# Designing a minibinder against archaeal SRP19

The target is the signal recognition particle 19 kDa protein (SRP19) from Euryarchaeota, an RNA-binding part of the particle that directs newly made proteins to the membrane.

Target sequence: MKTIIWPVYIDSKKSRKEGRKIPKKEAVSSPSLSDISRAARKLNLSPKTENNKSFPGSWYDNSGRVIVERGEISKREILLKISNMIKGTRS

The starting binder, a 91-residue miniprotein, is: NPKFSKSTAKEIMRVIEKLLRMLASGKLDKKAIRKELKELKRLTKKYGDTDFVDDVSQNFIYLMSPQLTEEEIVIILTDDLEDIYDMLENQ

Computed backbone of the complex, before any changes:
């Protein structure tokens, strides 16, 4: 199964109305595509990065996105694992 | 601390189940899906959880996005609705 991960999903600087999908305390500040892709690779999610994609409703923001193979685990669990791994790398 | 009573959570989950069946049907009926998303938003707003209301409201943006293919819309909405369903089931 493929799923789409936008950086805003795990960005602690963004509100849920803006697109954050996990609690602010679980999120990470200003995640990059490379942060997300590296974390997803370590989690064996076979990530593919697409640099010229904008989050829906933010057409001017070419944040990019990461496509992953999530198997049986939920998108929320994947987002929490990715965010936690990025935090661990930054500490 | 559950966000909704068992009765309210079941009511919300039934609307989500209908949406998931519509998304799996092989034809993206945006008008019908938007109608059910409005019902979902009404239920979540009536029972007072602003995070759930924000999550539901984001799905309108995905549904109407000129930047997403129909396949991408189905993936994103299905993932979001499944996550909401799981949160309600496990609250």

The site spans helices, strands and loops, and is rich in lysine and arginine. Binder helix 3 lies against the target's Arg16, Lys17 and the loop carrying Phe55 and Pro56. Binder helix 4 runs from the target's Ile4 and Arg65 past Lys21 and Arg70 to Lys75 and Arg76.

Every structure and effect described here is predicted by computer, not measured. Each mutant is made from the best design so far and compared with it.

## Helix 3 beside the target's Arg16 and Lys17

D54Y is predicted to give the binder a firmer hold on the target than the starting design has. The binder's Asp54 rests only against the target's Lys17, while tyrosine lies against both Arg16 and Lys17. These basic side chains have long hydrocarbon stems, which an aromatic ring can cover.

Neighboring contacts shift too. The binder's Asp51 gains a salt bridge to the target's Arg16, its Tyr62 a hydrogen bond to Tyr9, and its Leu68 a contact with Trp6, while its Gln58 loses a hydrogen bond to the Lys17 backbone. D54Y is carried forward.

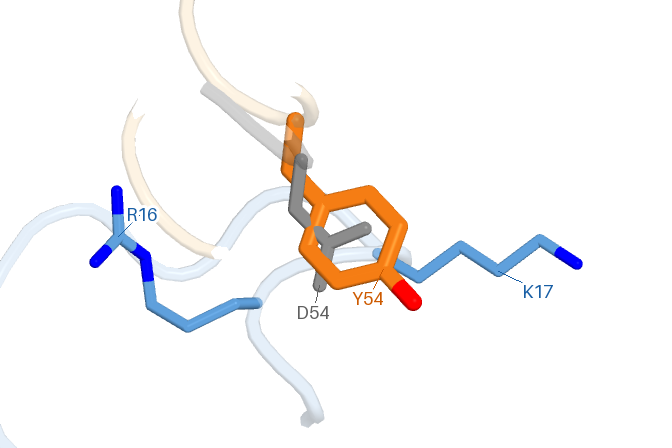
D54Y beside the target's Arg16 and Lys17, with the old side chain in gray, the new one in orange and target residues in blue. The close-ups each come from a single predicted structure, whose polar contacts are dashed; the text counts only contacts that most of the models share.

The Y54E mutant is expected to bind less strongly than the best design so far. Glutamate touches the target's Lys17 but gives up Arg16. The binder's Gln58 regains its bond to the Lys17 backbone but leaves the target's Phe55, and the binder's Tyr62 bonds to the target's Lys21. An acid looks like a natural partner for basic residues, yet neither acid forms a salt bridge here, which suggests that covering surface matters more. Tyr54 stays.

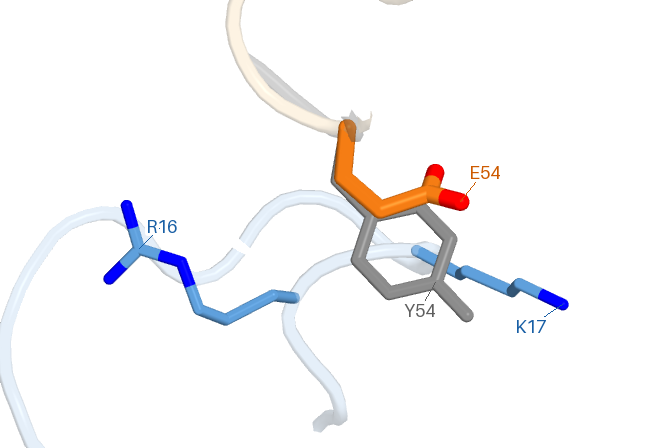
Y54E beside the target's Arg16 and Lys17.

## Helix 4 along the target's basic patch

With D80W, the modelled association is strongly disfavored relative to the best design so far. The binder's Asp80, in helix 4, forms salt bridges with the target's Lys21 and Lys75. Tryptophan removes that charge and adds bulk, and the mutant cannot be placed reliably on the target, so its contacts are unknown.

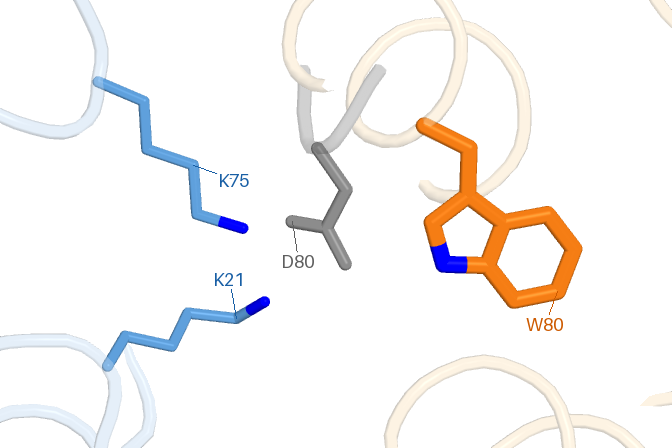
D80W with the target's Lys21 and Lys75.

Introducing D80S should make binding much weaker. Again, no trustworthy arrangement of the complex emerges. Serine is small and polar, so bulk alone cannot explain the tryptophan result. What both mutants lack is the negative charge facing the target's Lys21 and Lys75, and Asp80 is retained.

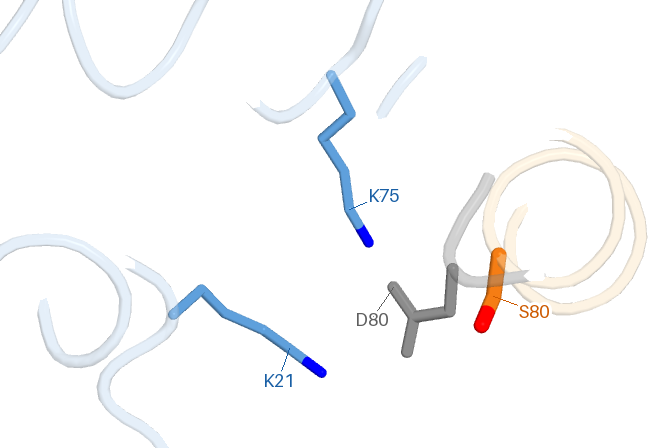
D80S with the target's Lys21 and Lys75.

The D83W mutant is predicted to lose a great deal of affinity. One turn further along helix 4, the binder's Asp83 nestles against the target's Lys75 and Arg76 and hydrogen-bonds to their backbone. Tryptophan leans on the target's Lys21, Arg76 and Leu79, but makes no such bonds.

The binder's Asp80 also loses its salt bridge to the target's Lys75, which pairs with the binder's Asp79 instead, and the binder's Leu68 and Ile76 come away from the target's Trp6. The new packing apparently cannot repay the lost bonds and disturbed neighbors, so Asp83 stays.

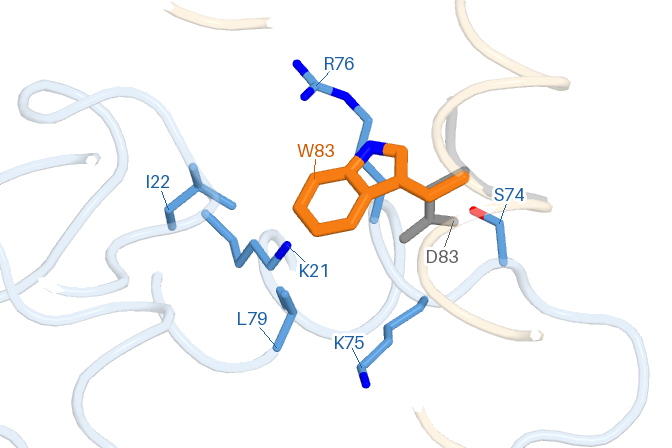
D83W among the target's Lys21, Ser74, Lys75, Arg76 and Leu79.

With D86R, the computed hold on the target is firmer than that of the best design so far. Near the end of helix 4, the binder's Asp86 only grazes the target's Ser74, whereas the longer arginine settles against it. Extra reach may be the benefit, though this modest contact does not fully explain why a positive charge is favored on so basic a surface. D86R joins D54Y.

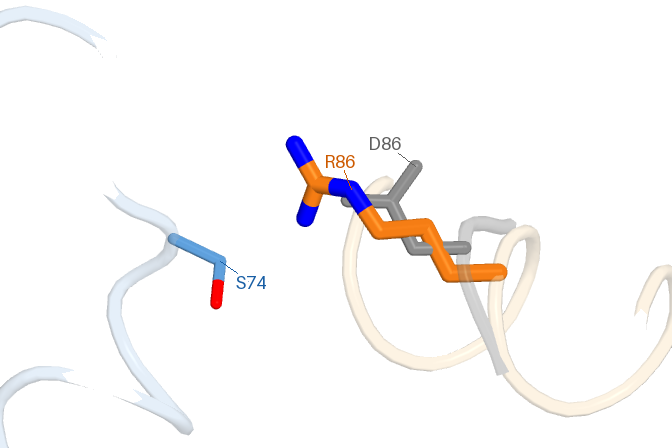
D86R beside the target's Ser74.

## Across the interface, from the target's Pro56 loop to its strands

The I61E mutant is expected to bind far less strongly than the best design so far. The binder's Ile61, in helix 3, sits against the ring of the target's Pro56. Glutamate finds no lasting contact, and the binder's Gln58 slips off the target's Phe55. Proline offers a nonpolar surface with nothing to satisfy a charge, which probably makes an acid a poor substitute. Ile61 is kept.

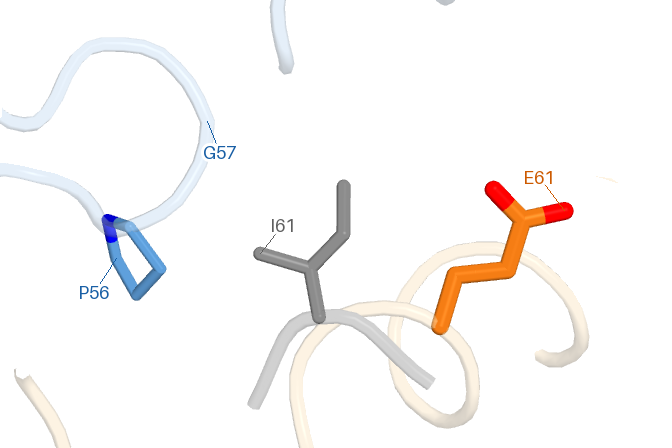
I61E beside the target's Pro56 and Gly57.

For the binder carrying Y54W, the predicted association is on par with the best design so far. Tryptophan covers the target's Arg16 and Lys17 just as tyrosine does. This helix 3 position therefore seems to need an aromatic face, with no special role for the tyrosine hydroxyl. The larger ring brings no clear advantage, and Tyr54 remains.

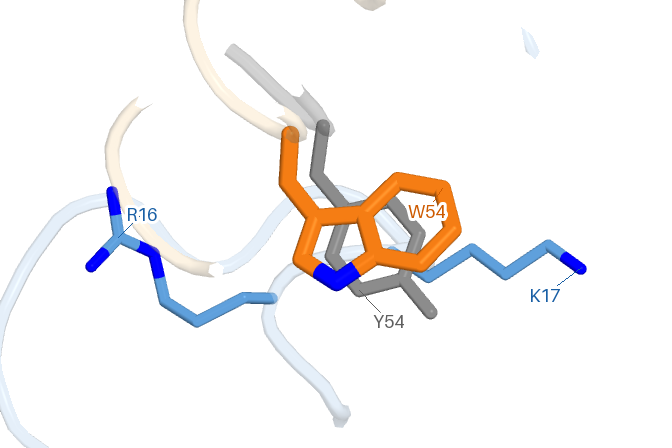
Y54W against the target's Arg16 and Lys17.

D79E should weaken binding. The binder's Asp79, in helix 4, hydrogen-bonds to the target's Thr3, forms a salt bridge with Arg70 and touches Lys75. Glutamate keeps all of these, adds a salt bridge to Lys75 and packs against Thr3 and Arg70 as well. The contacts do not explain the result, although a longer, more flexible side chain may cost more to hold in place. Asp79 stays.

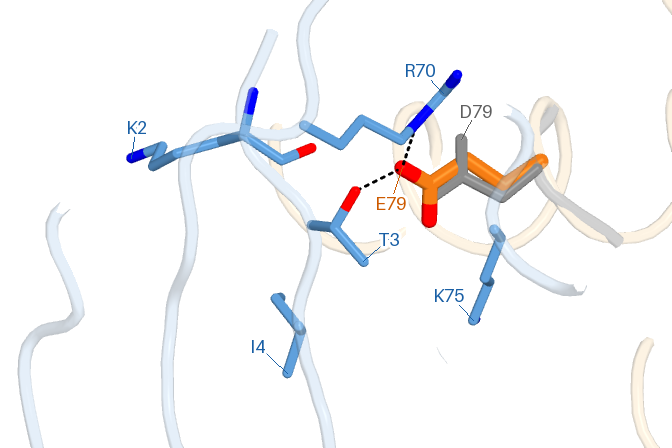
D79E among the target's Thr3, Arg70 and Lys75.

The D80V mutant suffers a large predicted loss of affinity. In the best design so far, the binder's Asp80 pairs with the target's Lys21; with valine, the model finds no dependable way to seat the binder. Large aromatic, small polar and branched nonpolar replacements thus fare alike, pointing to the carboxylate as the feature that matters. Asp80 is left in place.

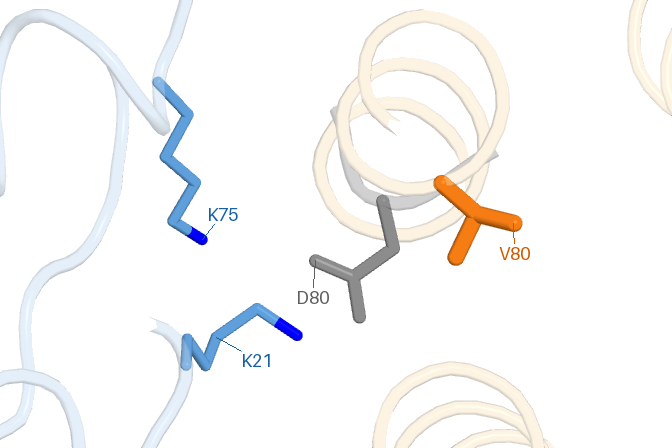
D80V, laid onto the earlier design's pose, with the target's Lys21 and Lys75.

E72R makes the modelled hold on the target much looser. Early in helix 4, the binder's Glu72 lies against the target's Ile4 and forms a salt bridge with Arg65. The mutant's position on the target is too uncertain to read contacts from. Reversing the charge would plausibly turn attraction to Arg65 into repulsion, and Glu72 is retained.

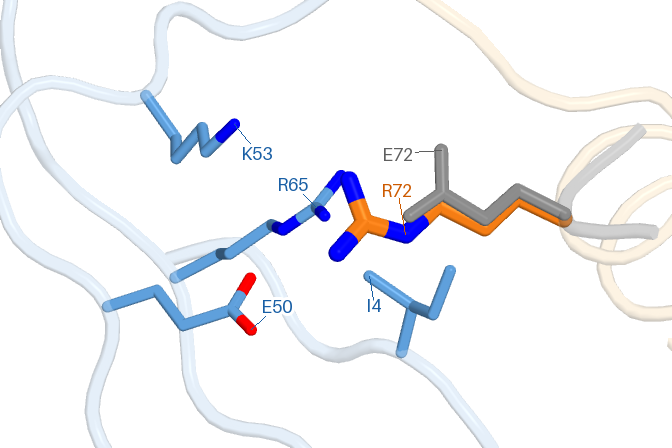
E72R, laid onto the earlier design's pose, near the target's Ile4, Glu50, Lys53 and Arg65.

The Y62D mutant is predicted to bind more strongly than the best design so far. The binder's Tyr62, in helix 3, hydrogen-bonds to the target's Tyr9 and lies against Phe55 and Pro56, whereas aspartate only brushes Pro56.

The new contacts appear elsewhere. The binder's Gln58 hydrogen-bonds to the backbone of the target's Pro56, the binder's Ser65 meets that same proline, and the binder's Asp51 gains a backbone hydrogen bond with the target's Arg16. Removing the ring may let helix 3 seat itself better, and added negative charge may suit the basic target. Y62D is carried forward with D54Y/D86R.

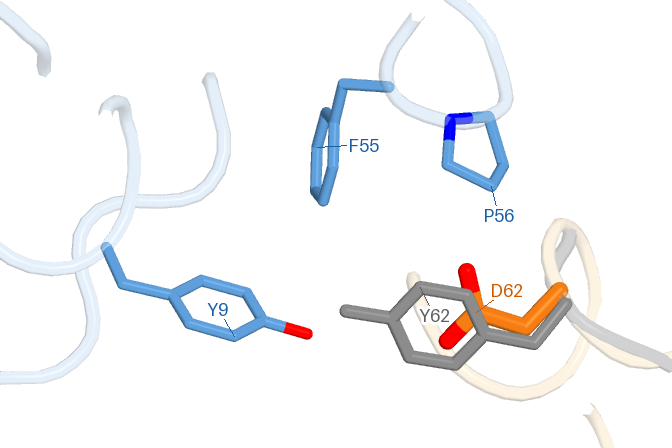
Y62D near the target's Tyr9, Phe55 and Pro56.

## The end of helix 4 and the edges of the site

With D83E, the computed association is disfavored relative to the best design so far. The binder's Asp83 touches the target's Lys75 and Arg76 and bonds to the Arg76 backbone. Glutamate stays against Arg76 and forms a salt bridge with its side chain, but loses the backbone bond and the Lys75 contact. Charge alone is apparently not enough: aspartate's shorter reach seems to fit the backbone, and Asp83 is kept.

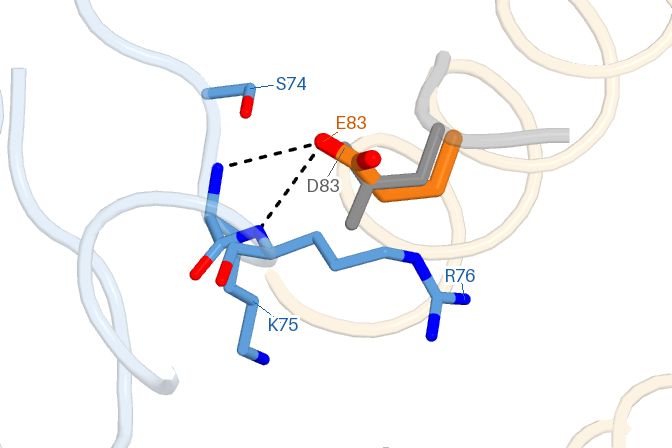
D83E beside the target's Ser74, Lys75 and Arg76.

M87L should make no real difference to binding. The binder's Met87, near the end of helix 4, only skims the target's Arg76, and leucine does the same. Exchanging similar nonpolar side chains at the rim changes little, so the mutation is not adopted.

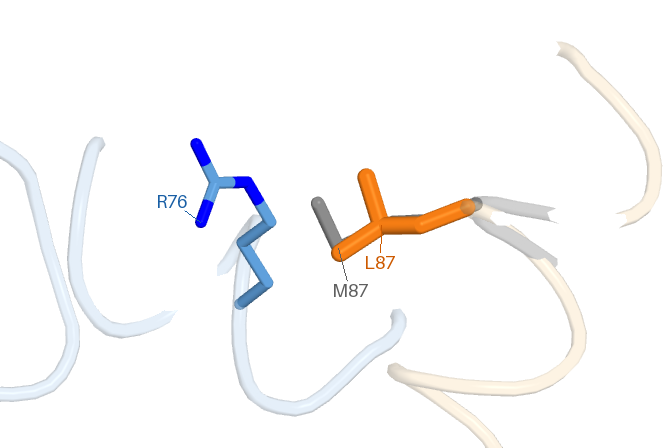
M87L near the target's Arg76.

The M87S mutant keeps its affinity in the prediction. Serine makes no persistent contact with the target, so even the light touch on the target's Arg76 appears dispensable. Met87 remains.

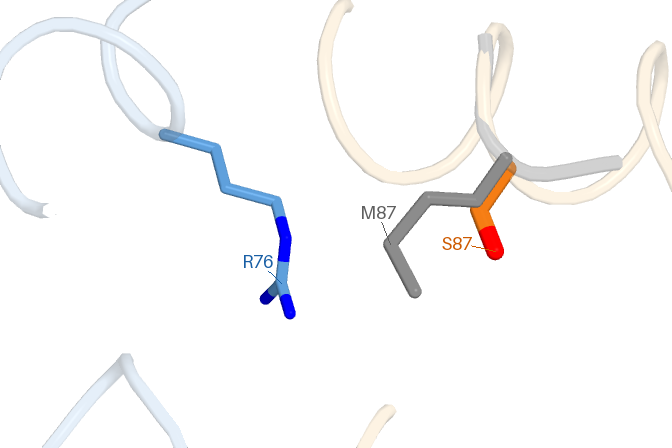
M87S near the target's Arg76.

With D83G, the predicted hold is looser than that of the best design so far. Having no side chain, glycine abandons the target's Lys75 and Arg76, and the binder's Arg86 comes away from the target's Ser74. Glycine may also loosen the helix. Every replacement tried here loses the backbone hydrogen bonding, the likeliest common cause, and Asp83 stays.

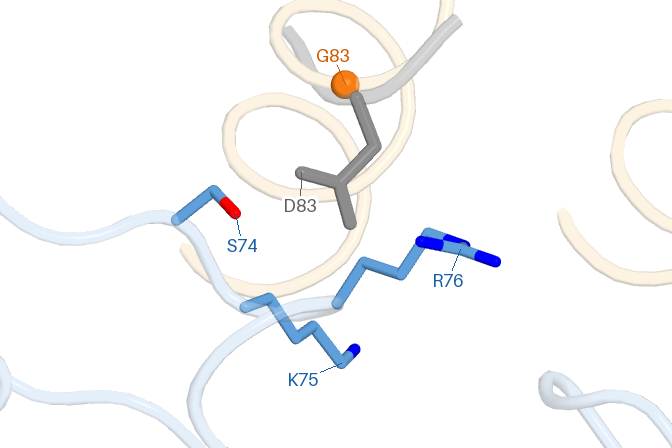
D83G beside the target's Ser74, Lys75 and Arg76.

The I61W mutant is expected to bind about as strongly as the best design so far. Back on helix 3, tryptophan preserves the contact with the target's Pro56 and extends it to Gly57. Set beside the glutamate result, this suggests that nonpolar character matters more than size. Ile61 is retained.

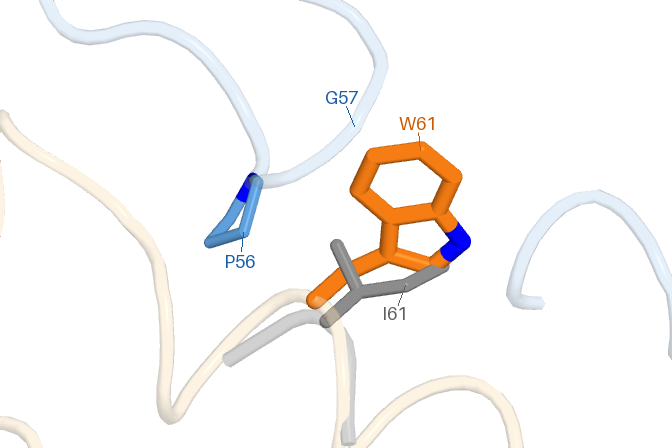
I61W against the target's Pro56 and Gly57.

For the binder carrying E82L, the modelled association is comparable to that of the best design so far. The binder's Glu82, in helix 4, forms a salt bridge with the target's Arg70, while leucine makes no stable contact. That bridge seems to contribute little, perhaps because the binder's Asp79 also pairs with Arg70. Glu82 stays.

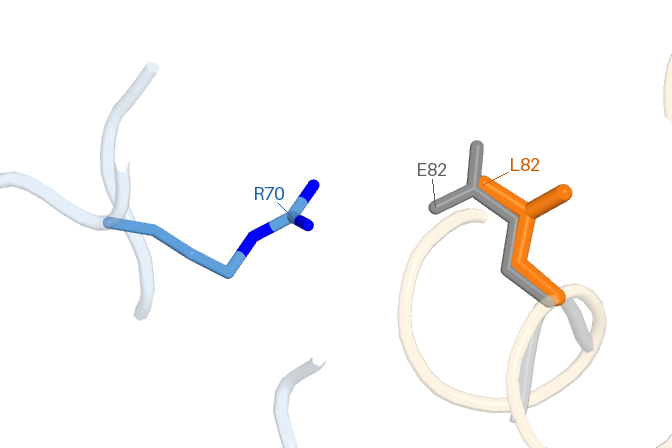
E82L near the target's Arg70.

## The complete interface

The best design overall carries D54Y/Y62D/D86R. It is predicted to bind far better than the starting design, and its interface is modelled with confidence.

Final sequence: NPKFSKSTAKEIMRVIEKLLRMLASGKLDKKAIRKELKELKRLTKKYGDTDFVYDVSQNFIDLMSPQLTEEEIVIILTDDLEDIYRMLENQ

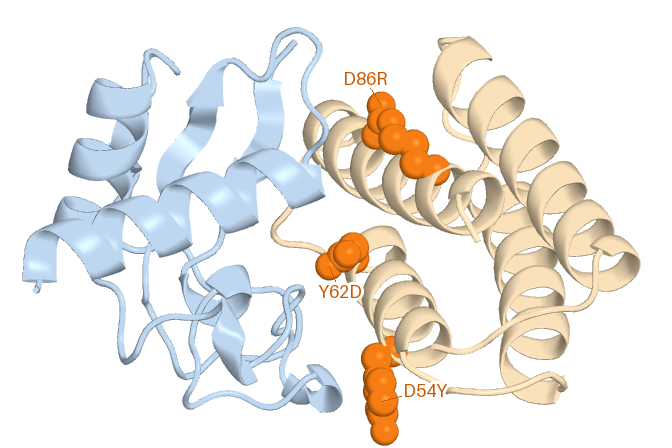
The whole final complex, with the target in pale blue, the binder in pale orange and the side chains that differ from the start as orange spheres.

On binder helix 4, the predictions favor precisely placed acids: Glu72 facing the target's Arg65, Asp79 at Thr3 and Arg70, Asp80 between Lys21 and Lys75, and Asp83 at the Arg76 backbone. They disfavor reversing the charge at binder position 72, removing it at 80 or 83, and lengthening aspartate to glutamate at 79 or 83. Arginine is preferred to aspartate at binder position 86, beside the target's Ser74, while positions 82 and 87 tolerate the changes tried.

On binder helix 3, the predictions favor an aromatic ring at position 54 over the target's Arg16 and Lys17, a nonpolar side chain at 61 against Pro56, and aspartate over tyrosine at 62. The binder's Asp51 and Asp55 also pair with the target's Arg16, though neither is tested by mutation. Acids are best avoided at binder positions 54 and 61, where even this strongly basic target appears to prefer a surface to pack against.